# A nanobody against a ribbon-helix-helix protein, swap by swap

Our target was a ribbon-helix-helix domain-containing protein from Azospirillum lipoferum. The site combined a stretch of histidine-rich strands with a helical patch and the loop leading into it.

The target sequence: MKSSIVPVLCPAHQRLHHRVVIAGRHTGMALEAAFWRALRDIAVREGTTVDALCTDINRRRGSAPLPTSVRVFVVSYYRQATPALQTNSASDSASLSQDLLKEALEAMIQPDTPISGKHH

The starting binder, a nanobody of 124 residues: DVQLVESGGGLVQPGGSLRLSCAYSGSTSGITFMDWYRQAPGKERELVAGIALIDPEYADSTNYADSVKGRFTISRDSAKNTVYLQMNSLKPEDTAVYYCNAELGVGDYEYNYWGQGTQVTVSS

Computed backbone of the complex, before any changes:
């Protein structure tokens, strides 16, 4: 099946070219595997599709390239989704920062898992 | 500065076959996708078939519009810098001007180059 957005054992930083449908038009876009995965995850959580997300982003990007605007969207989305990262409680911030940084750094090194199933 | 030349169009009866060719030349090293589009009179141009030329795990991956799946096949011969569209079991609804398109990626920007088009007419 070649409809998978991220291939098996793909490094998070591997740049992948996929087509998305933007308001009825097919457009090629190059994003790192981590961003394609994030788009898929956001689409599932929001009950929509990657194509619909990209259509909404495209409408708002102005003159910026679509891949740039998608990356900004993904970062903005996760910043809005993590209110705990916006608090200055010392105990909460210290514990959260320690585990989160280690996990994020390790995810950059390891090959990714296939998207064929949810891994919650 | 990519040039595309389509050929192989013509008049054919329903159920017949044609093979379209798209020769590409010029600054071709950055081409990411090659596609066939078609445009019938009074309609918008629509994607028919596409083939990926880049990505280690997806090179030569193909995609098709639902209306042509199982009847049309896109392929390429990189030695000849040519992409083909084999069209079988042609129907009157396939009548259109067929355009070759090359998509180039430069950083985050995508550029598109188009051929002049070749007419396909399916009629009794």
């Amino acid at each position: 099946m070649k409809s998978s957005i991220v291939p098996v054992l793909c490094p998070a930083h591997q740049r992948l070219h996929h087509r998305v449908v933007i308001a009825g038009r097919h457009t090629g876009m190059a994003l790192e595997a981590a961003f394609w995965r994030a788009l898929r995850d956001i689409a599932v959580r929001e009950g929509t599709t990657v194509d619909a997300l990209c259509t909404d982003i495209n409408r708002r990007r102005g003159s910026a390239p679509l891949p740039t605007s998608v990356r900004v969207f993904v970062v903005s989305y996760y910043r809005q989704a993590t209110p705990a990262l916006q608090t200055n409680s010392a105990s909460d911030s210290a514990s959260l920062s320690q585990d989160l940084l280690k996990e994020a750094l390790e995810a950059m090194i390891q090959p990714d898992t296939p998207i064929s199933g949810k891994h919650h | 500065d990519v040039q595309l030349v389509e050929s192989g169009g013509g008049l054919v009866q329903p159920g017949g076959s044609l093979r379209l060719s798209c020769a590409y030349s010029g600054s071709t090293s950055g081409i990411t996708f090659m596609d066939w589009y078609r445009q019938a009179p009074g309609k918008e141009r629509e994607l028919v078939a596409g083939i990926a030329l880049i990505d280690p795990e997806y090179a030569d991956s193909t995609n098709y519009a639902d209306s042509v799946k199982g009847r049309f096949t896109i392929s390429r011969d990189s030695a000849k810098n040519t992409v083909y569209l084999q069209m079988n079991s042609l129907k009157p609804e396939d009548t259109a001007v067929y355009y070759c398109n090359a998509e180039l990626g430069v950083g985050d920007y995508e550029y598109n180059y188009w051929g002049q088009g070749t007419q396909v007419t399916v009629s009794s």

Residues are numbered sequentially along each chain, without an antibody numbering scheme. Every structure and change in binding here was computed, not measured.

At the start, the binder's CDR1 lay against target H17, H18 and R19, while CDR2 met H17 and its surroundings. CDR3 reached from target R19 and G28 over to P65, P67, T68 and R71. Each design was made from the running best and compared with it, beginning with this nanobody.

## F33M

The F33M variant showed reduced predicted binding to the target. In CDR1, F33 had rested against target H17, H18 and R19; with methionine, the binder could not be placed reliably. A flat, rigid ring may suit those histidines and that arginine better than a flexible chain.

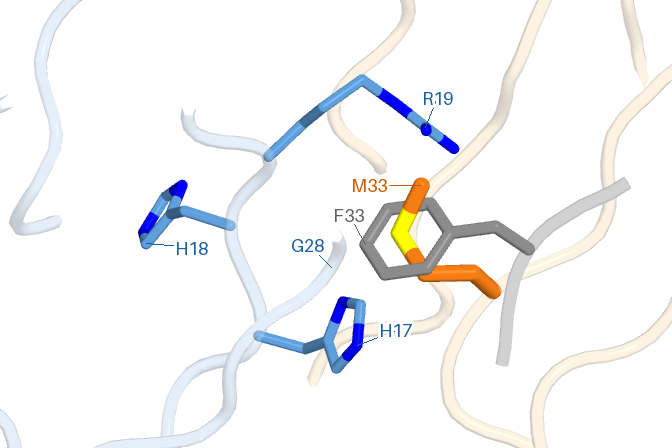
F33M beside target H17, H18, R19 and G28, with the old side chain gray, the new one orange and target residues blue. Here and below, any dashes link polar atoms that lie close in one sampled model; the discussion ignores those that don't recur across predictions.

## D108P

So, D108P versus the running best: the variant was predicted to bind more weakly. In CDR3, D108 had touched target P65 and P67, hydrogen-bonded to T68 and formed a salt bridge with R71. The variant's position was uncertain, but proline offers neither charge nor a hydrogen-bonding side chain, which may explain the loss.

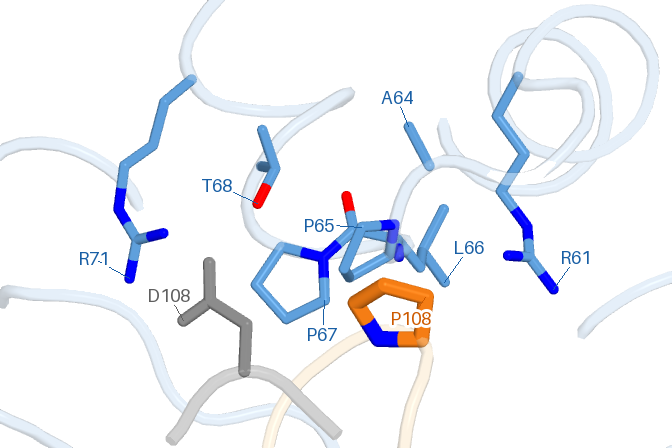
D108P laid onto the earlier pose, with target R61, A64, P65, L66, P67, T68 and R71.

## D55W+D108Y

The prediction for D55W+D108Y was probably a worse binder. In CDR2, D55 had contacted target L16 and H17 and hydrogen-bonded to the H17 backbone, while binder D108 paired with target R71. No dependable arrangement emerged. Bulky aromatics may fit these polar contacts poorly, though we cannot divide the blame.

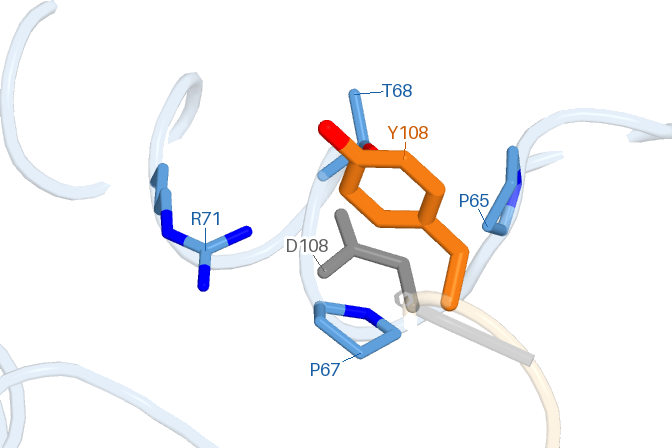
D108Y with target P65, P67, T68 and R71.

## F33Y+D35F

Against the target, F33Y+D35F made for a worse binder in the model. Both CDR1 positions had met target R19, F33 through packing and D35 through a salt bridge. The new contacts were unresolved. Removing the acid is a plausible cause, although the added hydroxyl could also have mattered.

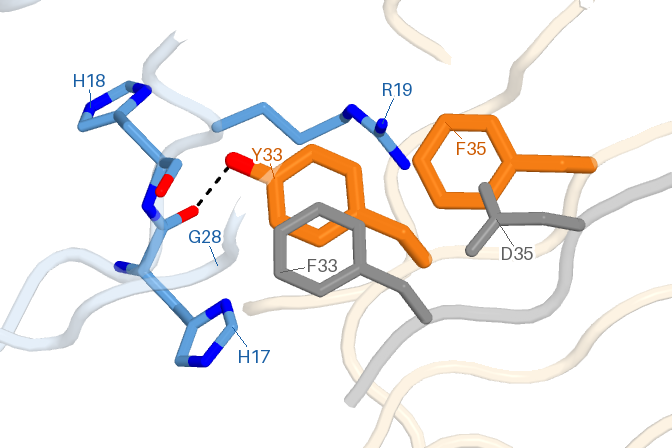
F33Y+D35F with target H17, H18, R19 and G28.

## T32V+L104A

The T32V+L104A variant probably bound more strongly, according to the prediction, and became the running best. In CDR1, V32 lay against target H17 just as threonine had. In CDR3, neither leucine nor alanine at 104 kept a steady target contact.

The binder as a whole shifted, however. Its Y58 gained contact with target Q14 and a backbone-to-backbone hydrogen bond with H17, and its A59 also reached H17. In exchange, binder F33 left target H18, binder Y58 left target P7, and binder E110 left target G28. The gain may have come from this reseating, but neither swap was tried alone.

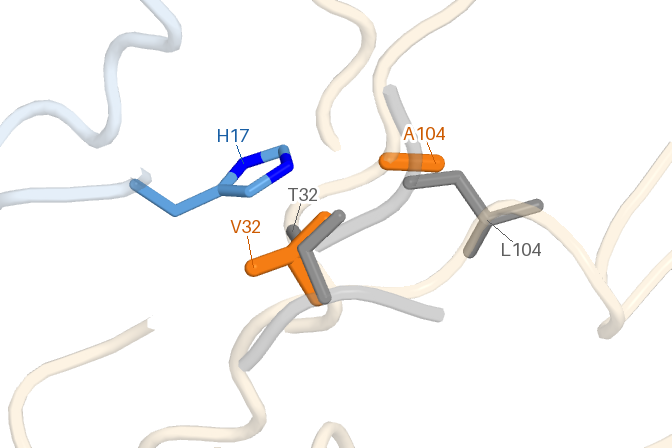
T32V+L104A with target H17.

## Y109N

The computed change for Y109N was a large decrease in binding. In CDR3, Y109 had leaned on target P65, and with asparagine the complex was poorly defined. Aromatic rings often stack well on proline, and a small polar amide probably could not replace that surface.

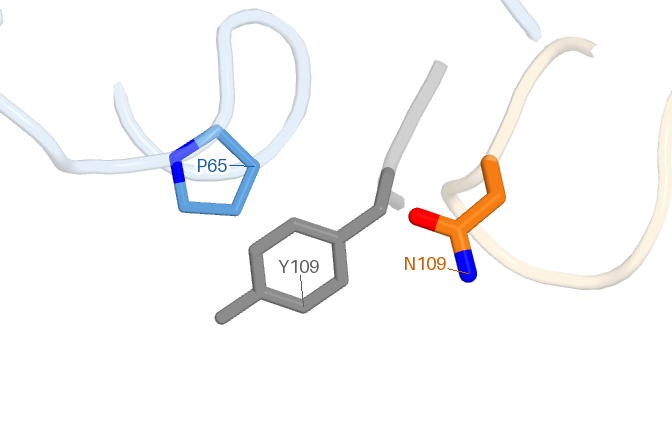
Y109N with target P65.

## Y58E

The Y58E variant showed reduced binding in the model. In CDR2, Y58 had lain against target Q14 and paired its backbone with that of H17. Glutamate could in principle keep the backbone bond, yet no reliable placement was found. Perhaps the tyrosine side chain helped hold this loop in position.

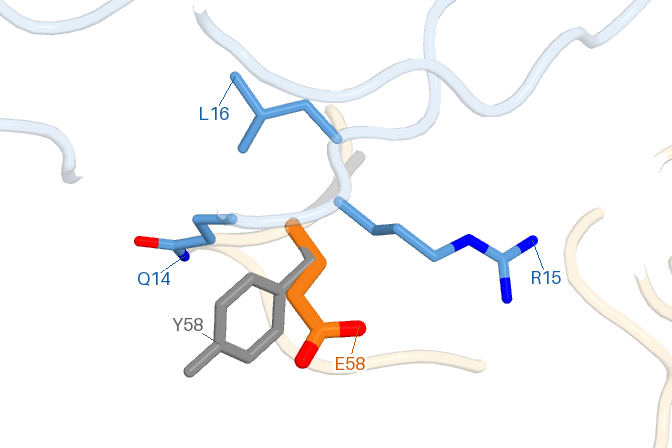
Y58E with target Q14, R15 and L16.

## F33Q+D35K

So, F33Q+D35K versus the running best: predicted binding was far weaker. Binder F33 had by now been sitting against target R19 and G28, with binder D35 still bridging to R19. The variant had no clear seat on the target. A lysine facing arginine would be expected to repel it, and losing the ring may have added to the cost.

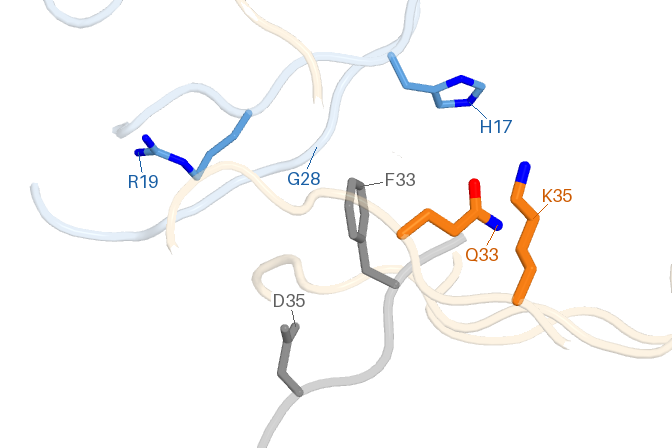
F33Q+D35K with target H17, R19 and G28.

## F33Y+D35Y

F33Y+D35Y came out of the calculation as probably a much worse binder. The same CDR1 contacts with target R19 and G28 were at stake, and their replacements could not be established. Position 33 stayed aromatic, which suggests that a ring there was not enough once a bulky neutral residue replaced the acid.

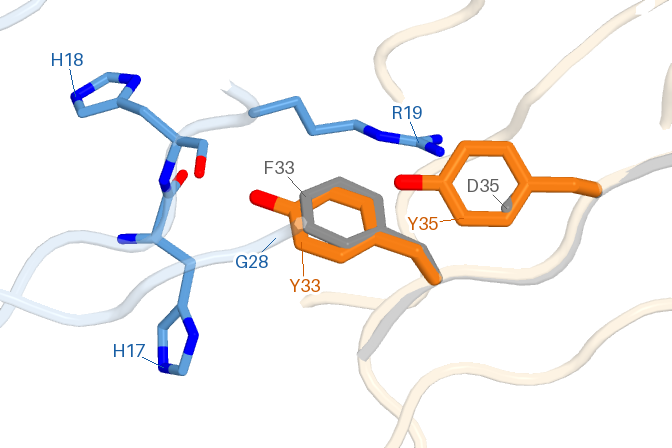
F33Y+D35Y laid onto the earlier pose, with target H17, H18, R19 and G28.

## Y58I+Y109F

Against the target, Y58I+Y109F made for a far worse predicted binder. Binder Y58 had met target Q14 and H17, and binder Y109 had met target P65. The variant gave no trustworthy structure. Branched isoleucine may have disturbed CDR2, and this pair cannot tell us whether the hydroxyl at 109 was dispensable.

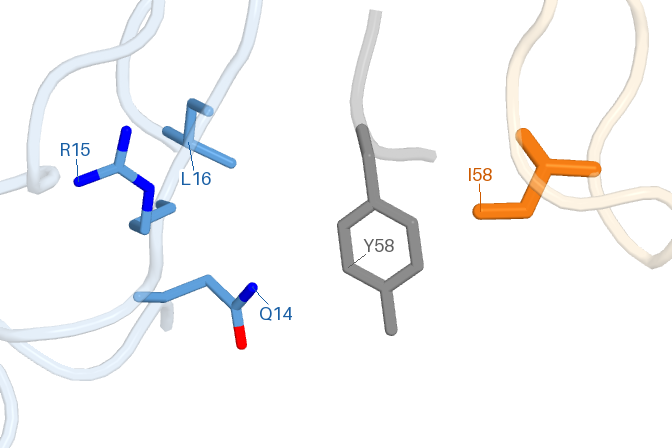
Y58I laid onto the earlier pose, with target Q14, R15 and L16.

## Y58R+D108S

The Y58R+D108S variant probably bound much less strongly, by the model's estimate, and its placement was unclear. Arginine replaced the ring beside target Q14. Serine replaced the acid that had touched target P65 and P67, bonded to the side chain and backbone of T68, and paired with R71. Either loss could have hurt.

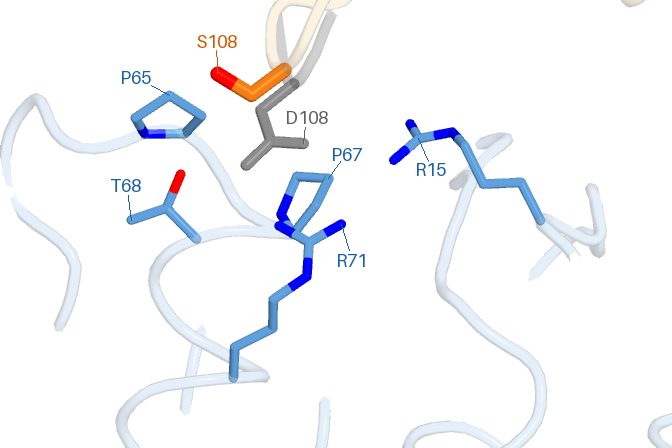
D108S laid onto the earlier pose, with target R15, P65, P67, T68 and R71.

## A52G

For A52G, the predicted change was a large drop in binding. A52, in CDR2, had no lasting contact with the target, and the variant could not be positioned with confidence, so contacts do not explain this result. Glycine may have loosened the loop.

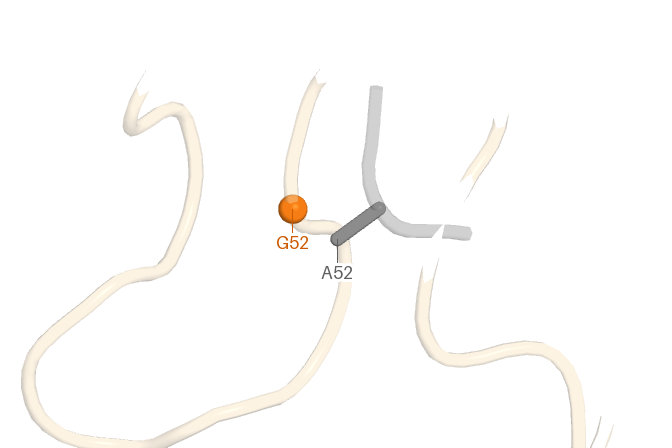
A52G, with no target residue close enough to be drawn.

## G105F

The G105F variant showed greatly improved predicted binding and became the running best. Glycine at this CDR3 position had made no steady target contact, whereas phenylalanine lay against target H17, G28 and M29. The ring apparently covered strand surface that glycine could not reach.

Elsewhere, binder I54 drew back from target H17, while the framework residue D60 joined the interface. It paired its backbone with that of target H17, touched H18 and hydrogen-bonded to the backbone of R19. These contacts may have supplied part of the gain.

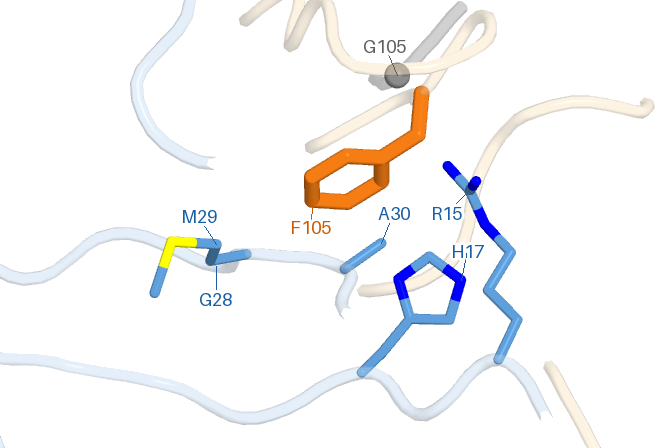
G105F with target R15, H17, G28, M29 and A30.

## I54H+Y58F

So, I54H+Y58F versus the running best: the variant was computed to bind far more weakly. In CDR2, I54 had only grazed target H17, while Y58 held its Q14 contact and H17 backbone bond. No convincing complex emerged. The old contacts do not readily explain so large a loss, which could reflect the new histidine, the missing hydroxyl or both.

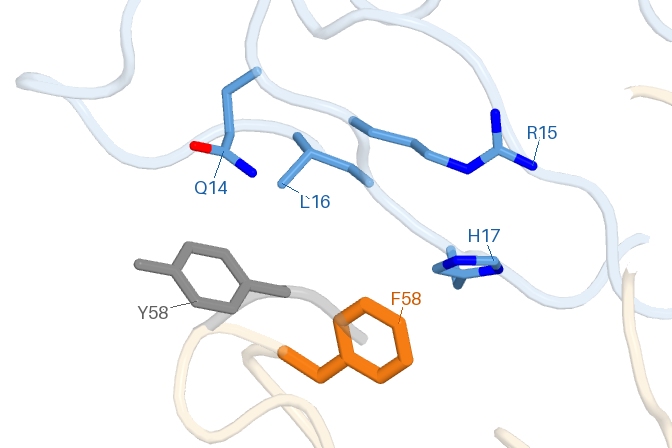
Y58F laid onto the earlier pose, with target Q14, R15, L16 and H17.

## E103L+E110D

The prediction for E103L+E110D was probably a better binder, and it became the running best. In CDR3, E103 had formed a salt bridge with target R19 and a hydrogen bond to the G28 backbone; leucine instead nestled against T27 and G28. Binder E110 had hydrogen-bonded to target T27, which the shorter aspartate only brushed. Binder F33 also lost touch with target G28.

Why might giving up polar bonds help? Charged groups pay to shed their water, so nonpolar packing may have been the better bargain, particularly with binder D35 still paired to target R19. The swaps came together, though, so neither takes sole credit.

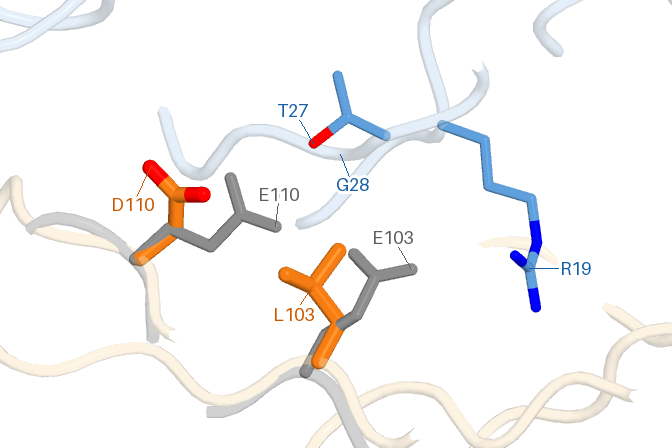
E103L+E110D with target R19, T27 and G28.

## I51A

Against the target, I51A made for an essentially unchanged binder in the prediction, and it was not carried forward. Isoleucine and alanine at this CDR2 position both made only glancing contact with target R19, so the larger side chain seemingly added little to the interface.

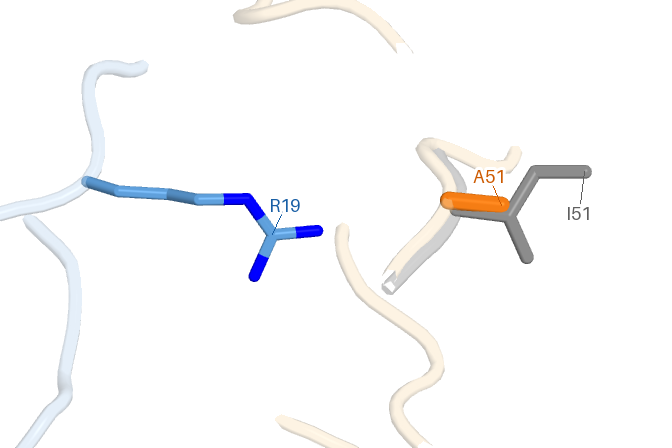
I51A with target R19.

## F33S+M34Q

The F33S+M34Q variant probably bound far less strongly, as modelled. In CDR1, F33 had been lying against target H17, H18 and R19, while M34 scarcely reached R19. The new arrangement was uncertain. Losing the ring is one likely cause, but methionine at this position commonly points into a nanobody's core, so glutamine may also have unsettled the fold.

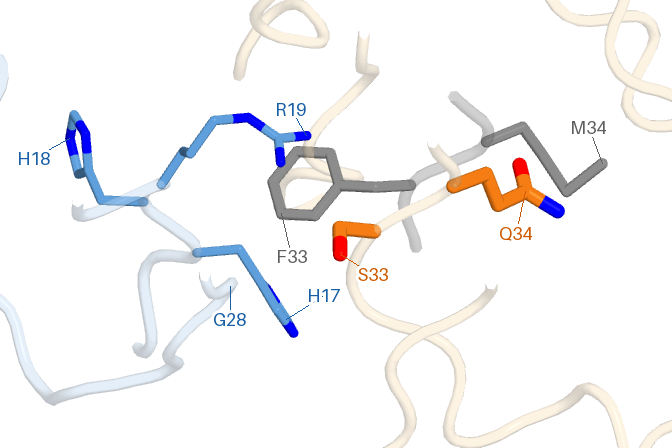
F33S+M34Q with target H17, H18, R19 and G28.

## T32V+E103L+L104A+G105F+E110D

The best design overall carried T32V+L104A, G105F and E103L+E110D. It was predicted to bind far better than the starting nanobody, with moderate confidence in the modelled interface.

Its sequence: DVQLVESGGGLVQPGGSLRLSCAYSGSTSGIVFMDWYRQAPGKERELVAGIALIDPEYADSTNYADSVKGRFTISRDSAKNTVYLQMNSLKPEDTAVYYCNALAFVGDYDYNYWGQGTQVTVSS

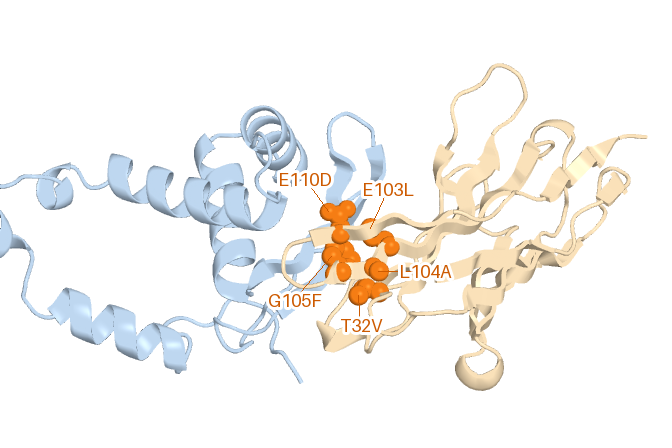
The whole final complex, with the target pale blue, the binder pale orange and side chains that differ from the start as orange spheres.

So what did this target want? Along its strands, the predictions favored aromatic and nonpolar side chains: binder F33 against target H17, H18 and R19, and binder F105 against target H17, G28 and M29. Single swaps supported both. Binder V32 beside target H17 and binder L103 beside target T27 and G28 were favored only in pairs, with A104 and D110 respectively.

Around that packing, the favored design kept an acid at binder 35 facing target R19, and another at binder 108 facing target T68 and R71, though position 35 was never changed alone. It kept tyrosines at binder 58 and 109, against target Q14 and P65, and it paired the backbones of binder Y58 and D60 with target H17.

The predictions argued against trading those rings for flexible or small polar side chains, removing the acids at binder 35 and 108, or putting glycine at binder 52. They favored a binder that covered the strands with nonpolar surface while keeping an acidic partner for each of target R19 and R71.